The site on this DUF5063 domain-containing protein from Alphaproteobacteria posed a mixed chemical problem. Its helices and loops presented clustered carboxylates, several arginines and exposed aromatic rings, all within reach of one antibody Fv. All structures and binding effects described here were computed, not measured.

Target sequence: MSLLDRGESISDEALARALDALAAVYHDTPSGRPSDAEAEPPRDDYRLIRQHVGRIFPDLGLYATADPLEVPNEEALVGDAIDDISDIALDLKEILWRWQNLGADDAIWHFRFGYQTHWGRHLHGLRFYLHAKQF

Starting Fv: VH: QVQLQESGPGLVKPSQTLSLTCSFSGFSLDSSREAVGWIRQPSGKGLEWLAHIEVYDNTSYNPSLKSRLTISKDTSKNQVSLKITSVTAADTAVYFCAHILLPYTYLDYWGQGTLVTVSS VL: DIQMTQSTSSLSASVGDRVTITCRASQSINNFLNWYQQKPGKAVKLLIYYASVLRSGVPSRFSGSGSGTDYTLTISSLQQEDFATYFCQQFKSRRWTFGQGTKLEIK

Backbone model:
């Protein structure tokens, strides 16, 4: 997604629009099939990406969150908007590497797996924060 | 390369507090991508997850033990600590710490474990 | 909490056998399940994640399958080094639980 372009300043509204588009893409993807290959994506440097994202979005910050399936919720959790963007970006970069090195079926499978288990959770936490910040 | 090592007292008397330290290298707890967890195994029995800790001290505890457990971290020392209060013989086990890769939600690297015996 | 049950605590088999180890969840876990191997004196090893995806470096004779509440680990042709205890673990909730383990012994 063009949202993951790292170079340029991006408004909160543009970020929100791109996150909505990214989530919608999940529903249009086929199931895929994971590769049997031994190779795994290289782990990019989270700290460098976080520094870059922090410069692009200096006004985003921490927010309160909780496990929505635990009622009553006994633990307050801390979300981090810069971490959310960084984690989504890292997951999508790994998916791109898989597309280039292990094939489209593997990449699509991991795109869907990540939405279900990781980058999708960051997306929805971030998206709720952006909504609360805006309205 | 990821490595984890547990250290603990070996022997603890009943009703005391058990304190364990996990020292690790090859990663850090400065993002939501990684966590450190504690798992124990009584002799001849299965594995029991105890707790894990993430960035911002986001924690999760085994609910059956939560009132007795405290997990904490020292990011500058690459250490995670676990305390278990009011121990009994049932707390005798091998204690493992493990690296958790949160994008995949699995425990991919484990320490070798440290035995803790609760005995008078 | 989601309870994980491995109904067989011990299983005897010979080298070359096809072995199936089962794991049942107390509620649907949507394939959010991992399999681990434990040998005495060795670090615990992740074999399979998300019910069916083989961890890099794990021999292809291992496979995982299942859905909903019922999951299986299969070793297609048992090798000498596969005698170990195998655990399932659910990650559907943040309160992770393990099965009791199935010890695979030489017959």
């Amino acid at each position: 997604m063009s949202l993951l372009d790292r170079g340029e300043s991006i408004s909160d509204e543009a970020l929100a629009r791109a996150l909505d588009a990214l989530a919608a893409v999940y529903h249009d993807t086929p199931s895929g099939r994971p590769s049997d290959a031994e190779a795994e994506p290289p782990r990019d440097d989270y700290r460098l990406i976080r520094q870059h994202v922090g410069r692009i979005f200096p006004d985003l910050g921490l927010y309160a969150t909780a496990d929505p399936l635990e009622v009553p919720n006994e633990e307050a959790l801390v979300g981090d908007a810069i971490d959310d963007i960084s984690d989504i970006a890292l997951d999508l970069k790994e998916i791109l590497w898989r597309w280039q090195n292990l094939g489209a079926d593997d990449a699509i499978w991991h795109f869907r797996f990540g939405y279900q288990t990781h980058w999708g959770r960051h997306l929805h936490g971030l998206r709720f924060y952006l909504h609360a910040k805006q309205f | 390369q990821v490595q984890l090592q547990e250290s603990g007292p070996g022997l603890v008397k009943p009703s005391q507090t058990l304190s364990l330290t996990c020292s690790f290298s090859g990663f850090s707890l400065d993002s939501s991508r990684e966590a450190v967890g504690w798992i124990r195994q009584p002799s001849g029995k299965g594995l029991e997850w105890l707790a894990h800790i993430e960035v911002y001290d986001n924690t999760s505890y085994n609910p059956s033990l939560k009132s007795r457990l405290t997990i904490s971290k020292d990011t500058s020392k690459n250490q995670v600590s676990l305390k278990i209060t009011s121990v009994t013989a049932a707390d005798t086990a091998v204690y493992f710490c493990a690296h958790i890769l949160l994008p995949y939600t699995y425990l991919d690297y484990w320490g070798q474990g440290t035995l803790v015996t609760v005995s008078s | 909490d989601i309870q994980m049950t491995q109904s067989t605590s011990s299983l005897s088999a010979s080298v070359g056998d096809r072995v199936t180890i089962t794991c049942r969840a107390s509620q649907s876990i949507n394939n959010f399940l991992n399999w681990y191997q434990q040998k005495p004196g060795k670090a615990v090893k992740l074999l399979i994640y998300y019910a069916s995806v083989l961890r890099s470096g794990v021999p292809s004779r291992f496979s995982g399958s299942g859905s909903g509440t019922d999951y299986t680990l299969t070793i297609s042709s048992l090798q000498q080094e596969d005698f170990a205890t195998y655990f399932c673990q659910q990650f559907k909730s943040r309160r992770w639980t393990f099965g009791q383990g199935t010890k695979l012994e030489i017959k």

Numbering is sequential along each chain and follows no antibody scheme.

In the starting model, heavy-chain Arg33 in CDR-H1 formed salt bridges with target Asp87, Asp91 and Glu94. CDR-H2 lay against target Leu77, Val78 and Asp80, while CDR-H3 and the light chain shared the surface around target Trp109, Phe113 and Thr117. Each mutant was built on, and compared with, the incumbent, meaning the best design up to that point.

## Mutant 1

Applied to the starting Fv, heavy-chain p.Leu102Lys, p.Tyr104Asp and p.Thr105His were predicted to favor binding. Within CDR-H3, His105 packed against target Thr117 and hydrogen-bonded to its backbone, where threonine had made no lasting contact. Heavy-chain Asp104 largely gave up the tyrosine's packing on target Phe113, and Lys102, like the leucine it replaced, only grazed target His118. The histidine was the likeliest source of the gain, although it was not tested alone. This mutant became the incumbent.

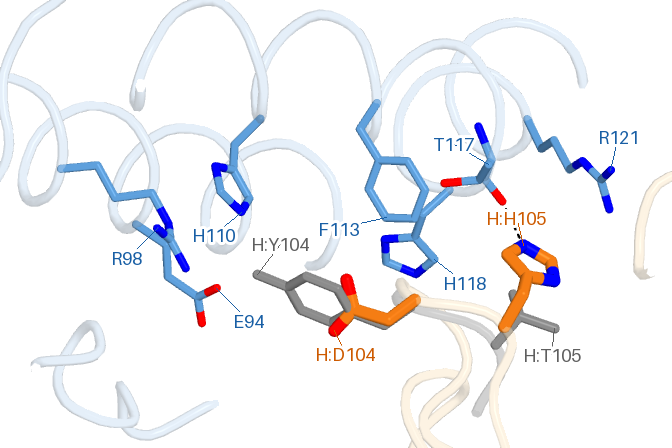
Heavy-chain p.Tyr104Asp and p.Thr105His near target Phe113, Thr117 and His118, with old side chains in gray, new ones in orange and target residues in blue. Each close-up shows one of several predicted models, with close polar atoms joined by dashes; a bond that most other predictions lack is treated as absent in the text.

## Mutant 2

Once heavy-chain p.Pro103Leu and p.Asp104Thr were in the sequence, predicted affinity was about the same. The leucine kept proline's packing against target His118 and used its backbone to hydrogen-bond to target Thr117. The threonine rested on target Phe113, which aspartate had hardly reached. These added contacts brought no evident benefit, and the incumbent stayed.

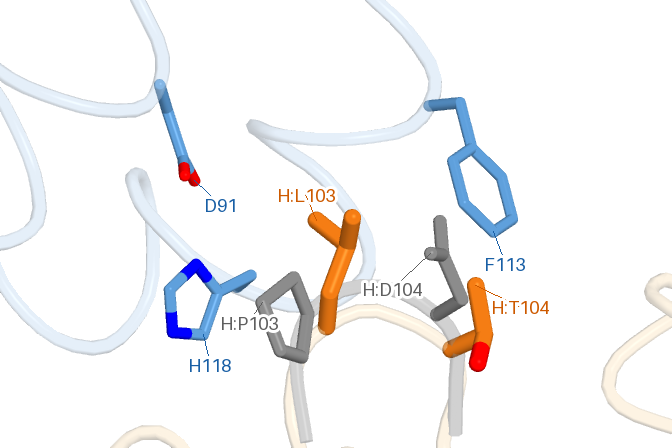
Heavy-chain p.Pro103Leu and p.Asp104Thr beside target Asp91, Phe113 and His118.

## Mutant 3

In this binder, heavy-chain p.Asn58Ser and p.Asp104Tyr boosted modelled binding. The restored tyrosine packed against target His110 and Phe113 and hydrogen-bonded to the histidine. In CDR-H2, the serine lost asparagine's contacts with target Leu77 and the Val78 backbone, and heavy-chain Tyr56 traded target Leu62, Val78 and Asp80 for Tyr46. A hydroxyl-bearing ring plausibly suited the aromatic patch better than a short carboxylate, though the CDR-H2 rearrangement may also have helped. Both changes were carried forward.

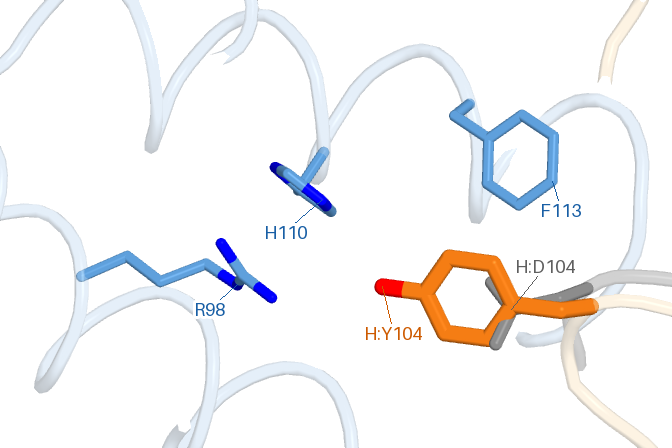
Heavy-chain p.Asp104Tyr with target Arg98, His110 and Phe113.

## Mutant 4

Applied to the incumbent, heavy-chain p.Arg33Ile and p.Tyr104Glu strongly disfavored predicted binding. Isoleucine packed on target Tyr46 but lost arginine's three salt bridges and its contact with target Leu90. Glutamate lost the tyrosine's hold on target His110 and only brushed Phe113. Heavy-chain Asp30 gained a salt bridge to target Arg47, apparently too little to offset damage at both the acidic and aromatic patches. Neither change was kept.

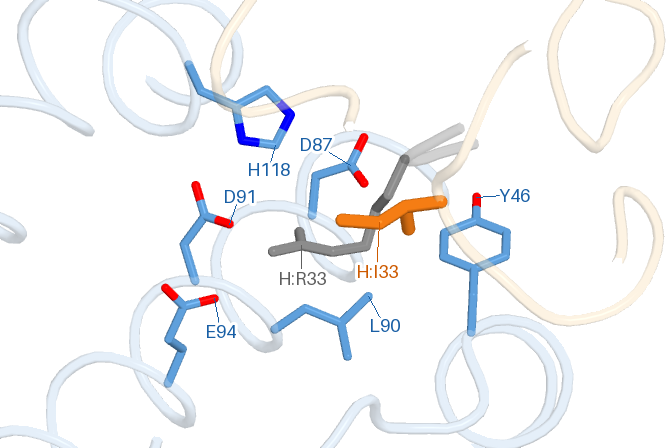
Heavy-chain p.Arg33Ile among target Tyr46, Asp87, Leu90, Asp91 and Glu94.

## Mutant 5

With heavy-chain p.Ser32Gly and p.Tyr104Phe and light-chain p.Arg94Ala in place, computed affinity was lower. Phenylalanine preserved the ring packing but lacked the hydroxyl to bond with target His110. Glycine gave up serine's hydrogen bonds to target Asp83 and Asp87, and alanine lost arginine's salt bridge to target Asp67 and its packing on Leu77. Each change removed a polar interaction, so none could be blamed alone. The incumbent stood.

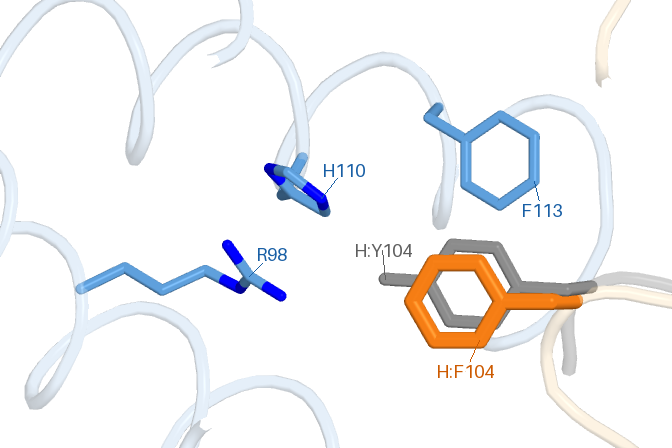
Heavy-chain p.Tyr104Phe next to target Arg98, His110 and Phe113.

## Mutant 6

Together, heavy-chain p.Tyr56Leu and p.Pro103Ser and light-chain p.Phe32Met boosted predicted binding. Leucine retained target Arg50 but released Tyr46, serine packed on target His118 as proline had, and methionine retained target Thr117 but released Gln116. Around target Tyr46, heavy-chain Ser31 gained a backbone-to-backbone hydrogen bond and heavy-chain Arg33 and Val55 gained packing, while some other CDR-H1 contacts lapsed. The smaller leucine may have let its neighbors settle around that ring, but the direct contacts did not explain the gain. All three changes entered the incumbent.

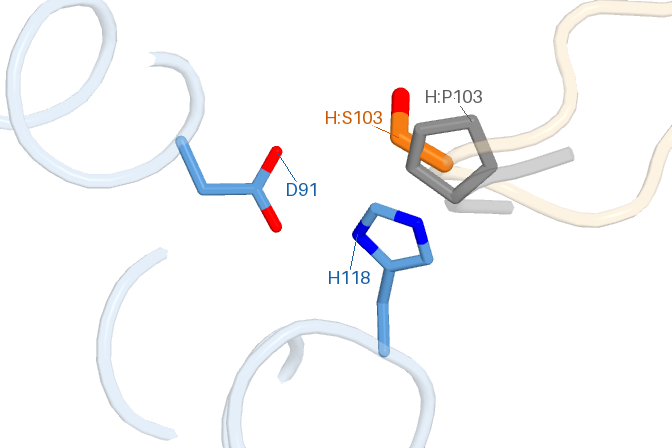
Heavy-chain p.Pro103Ser with target Asp91 and His118.

## Mutant 7

Introduced into the incumbent, heavy-chain p.Tyr104Met and p.His105Gln disfavored modelled binding. Methionine still lay against target His110 and Phe113 but made no hydrogen bond. Glutamine kept the bond to the target Thr117 backbone but lost histidine's packing. The two rings seemed useful because each supplied both kinds of contact, and they were retained.

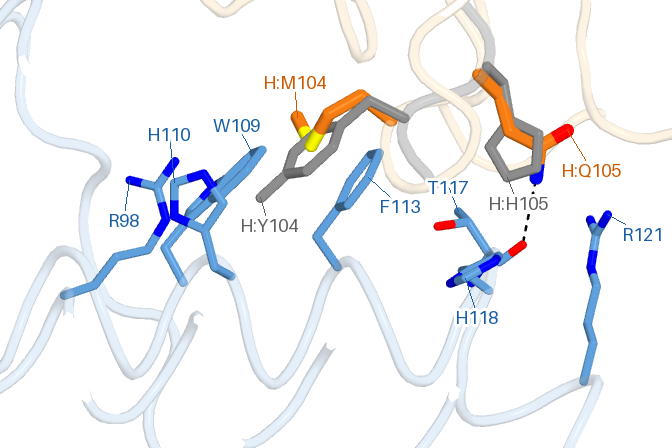
Heavy-chain p.Tyr104Met and p.His105Gln near target His110, Phe113 and Thr117.

## Mutant 8

Once heavy-chain p.Glu34Tyr and light-chain p.Tyr49Trp were present, expected affinity was far lower. The glutamate had formed a salt bridge with target Arg43, whereas its replacement found no stable partner. Heavy-chain Ser31 and Arg33 also lost their contacts with target Tyr46. The framework tryptophan reached target Phe113 as well as Trp109, and CDR-H3 gained polar contacts, but disruption of CDR-H1 probably outweighed these additions. The mutant was set aside.

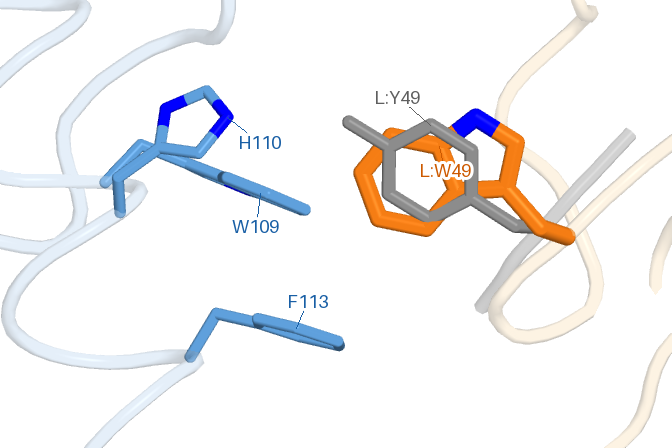
Light-chain p.Tyr49Trp beside target Trp109, His110 and Phe113.

## Mutant 9

In this binder, heavy-chain p.Ser32Pro and p.Ser103Thr with light-chain p.Tyr50Asp reduced predicted binding. Aspartate remained against target Trp109 and Phe113 but lost tyrosine's hydrogen bond to target Gln116, and a charge beside those rings may have been costly to desolvate. Proline packed more closely on target Tyr46 than serine had, while heavy-chain Ser31 lost its backbone bond there. Threonine preserved the contact with target His118. The incumbent was unchanged.

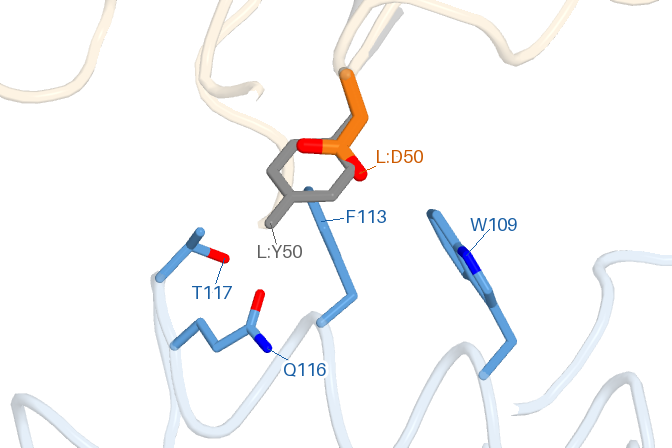
Light-chain p.Tyr50Asp with target Trp109, Phe113, Gln116 and Thr117.

## Mutant 10

Applied to the incumbent, heavy-chain p.Leu56Ile and light-chain p.Tyr49Gly and p.Arg95Lys were computed to disfavor binding. Isoleucine touched target Tyr46 and Asp83 in addition to Arg50. However, glycine abandoned the packing on target Trp109, and lysine did not reproduce arginine's salt bridge to target Glu70, perhaps because of its shorter reach. None of the changes was adopted.

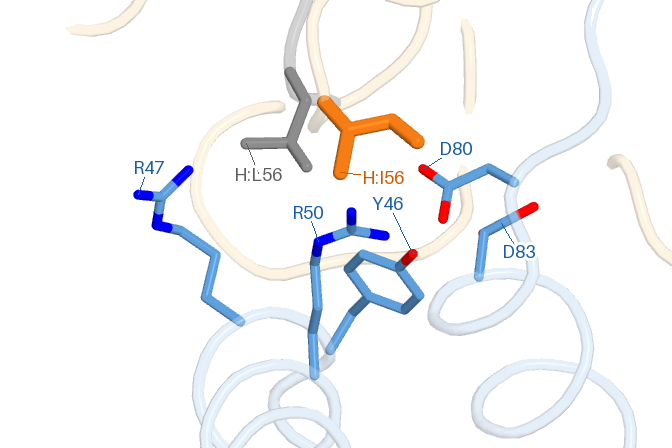
Heavy-chain p.Leu56Ile near target Tyr46, Arg50 and Asp83.

## Mutant 11

With heavy-chain p.Arg33Gln and light-chain p.Ser56Arg and p.Arg94Asn in the sequence, predicted affinity fell. Neutral glutamine only skimmed the site where arginine had bridged three carboxylates, suggesting that polarity could not substitute for charge. Light-chain Arg56 packed on target Glu38 as serine had, and the asparagine lost its predecessor's contact with target Leu77. The incumbent held.

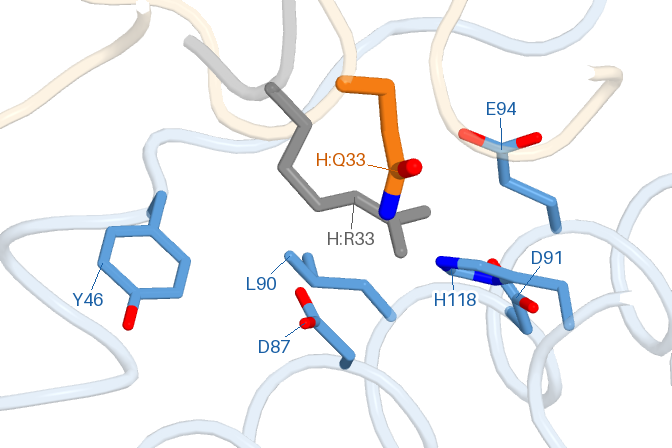
Heavy-chain p.Arg33Gln among target Asp87, Leu90, Asp91 and Glu94.

## Mutant 12

Heavy-chain p.Val55Leu and p.Tyr104Pro, combined with light-chain p.Arg94Tyr, sharply reduced modelled binding. Proline still touched target Phe113 but lost both contacts with His110, and its constrained backbone may have strained CDR-H3. Light-chain Tyr49 also came off target Trp109. Leucine kept valine's packing on target Tyr46, and the new tyrosine reached target Asp67 and Arg121 besides Leu77. The mutant was dropped.

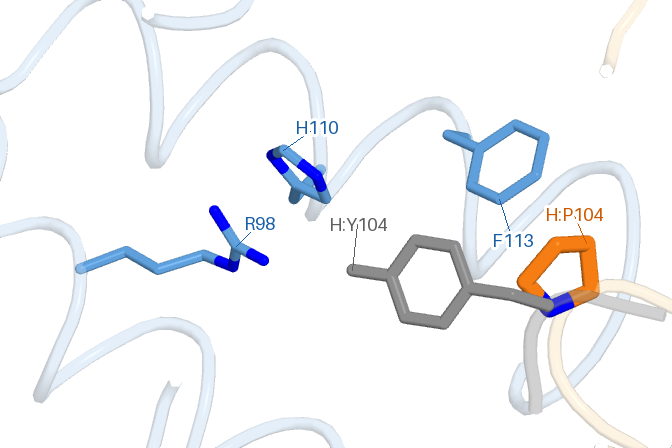
Heavy-chain p.Tyr104Pro with target Arg98, His110 and Phe113.

## Mutant 13

Made in the incumbent, heavy-chain p.Ser31Gln, p.Arg33Glu and p.Ser103His heavily disfavored predicted binding. Glutamate replaced arginine's salt bridges with a negative charge close to target Asp87 and Asp91, making repulsion a likely cause. Glutamine lost serine's backbone bond to target Tyr46. Histidine kept the contact with target His118 and added a hydrogen bond to Asp91, without rescuing the combination. Nothing was carried forward.

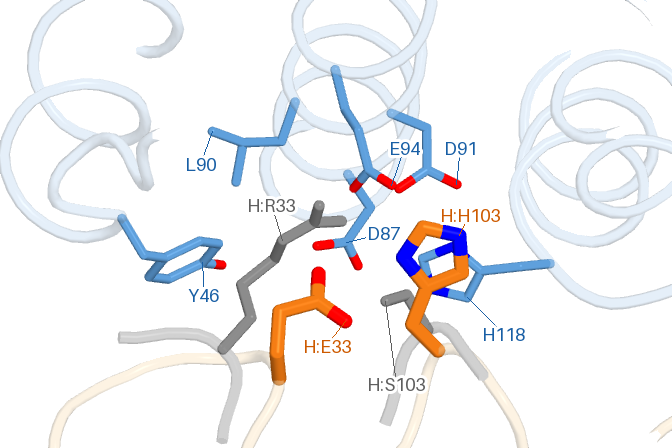
Heavy-chain p.Arg33Glu and p.Ser103His near target Asp87, Asp91, Glu94 and His118.

## Mutant 14

Once heavy-chain p.Val55Phe and light-chain p.Val53Lys were in place, computed affinity was lower. Phenylalanine lost valine's packing on target Tyr46, heavy-chain Ser31 lost its backbone bond to that residue, and heavy-chain Leu56 left target Arg50, as though the ring did not fit. Lysine retained valine's contacts with target Pro34 and Trp109 but brought a charge to a largely nonpolar spot. The incumbent remained.

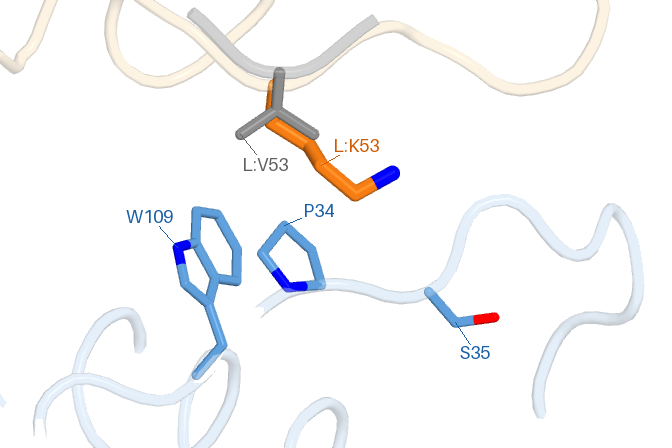
Light-chain p.Val53Lys beside target Pro34, Ser35 and Trp109.

## The resulting design

Mutant 6 was the best design overall, with predicted binding far better than that of the starting Fv. It carried heavy-chain p.Tyr56Leu, p.Asn58Ser, p.Leu102Lys, p.Pro103Ser and p.Thr105His, plus light-chain p.Phe32Met.

Final Fv: VH: QVQLQESGPGLVKPSQTLSLTCSFSGFSLDSSREAVGWIRQPSGKGLEWLAHIEVLDSTSYNPSLKSRLTISKDTSKNQVSLKITSVTAADTAVYFCAHILKSYHYLDYWGQGTLVTVSS VL: DIQMTQSTSSLSASVGDRVTITCRASQSINNMLNWYQQKPGKAVKLLIYYASVLRSGVPSRFSGSGSGTDYTLTISSLQQEDFATYFCQQFKSRRWTFGQGTKLEIK

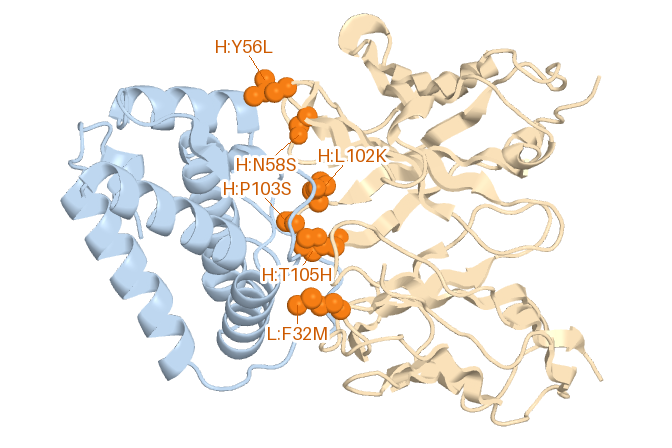
The whole final complex, with the target in pale blue, the binder in pale orange and side chains that differ from the start as orange spheres.

## What the predictions favored

Because every mutant combined changes, preferences at single positions remained inferences. The clearest was for complementary charge in CDR-H1: heavy-chain Arg33 facing target Asp87, Asp91 and Glu94. With less evidence, the predictions favored heavy-chain Glu34 against target Arg43 and light-chain Arg95 against target Glu70.

Along the aromatic patch, they favored rings that both packed and hydrogen-bonded: heavy-chain Tyr104 at target His110 and Phe113, heavy-chain His105 at target Thr117, and light-chain Tyr50 at target Trp109, Phe113 and Gln116. Near target Tyr46 and Arg50, they favored modest aliphatic side chains at heavy-chain positions 55 and 56, with the backbone bond from heavy-chain Ser31 intact.

They argued against neutral or acidic residues at heavy-chain 33, proline or loss of the hydroxyl at heavy-chain 104, extra bulk at heavy-chain 55, and charges at light-chain 50 and 53. Added packing elsewhere did not make up for lost salt bridges and hydrogen bonds at these anchors.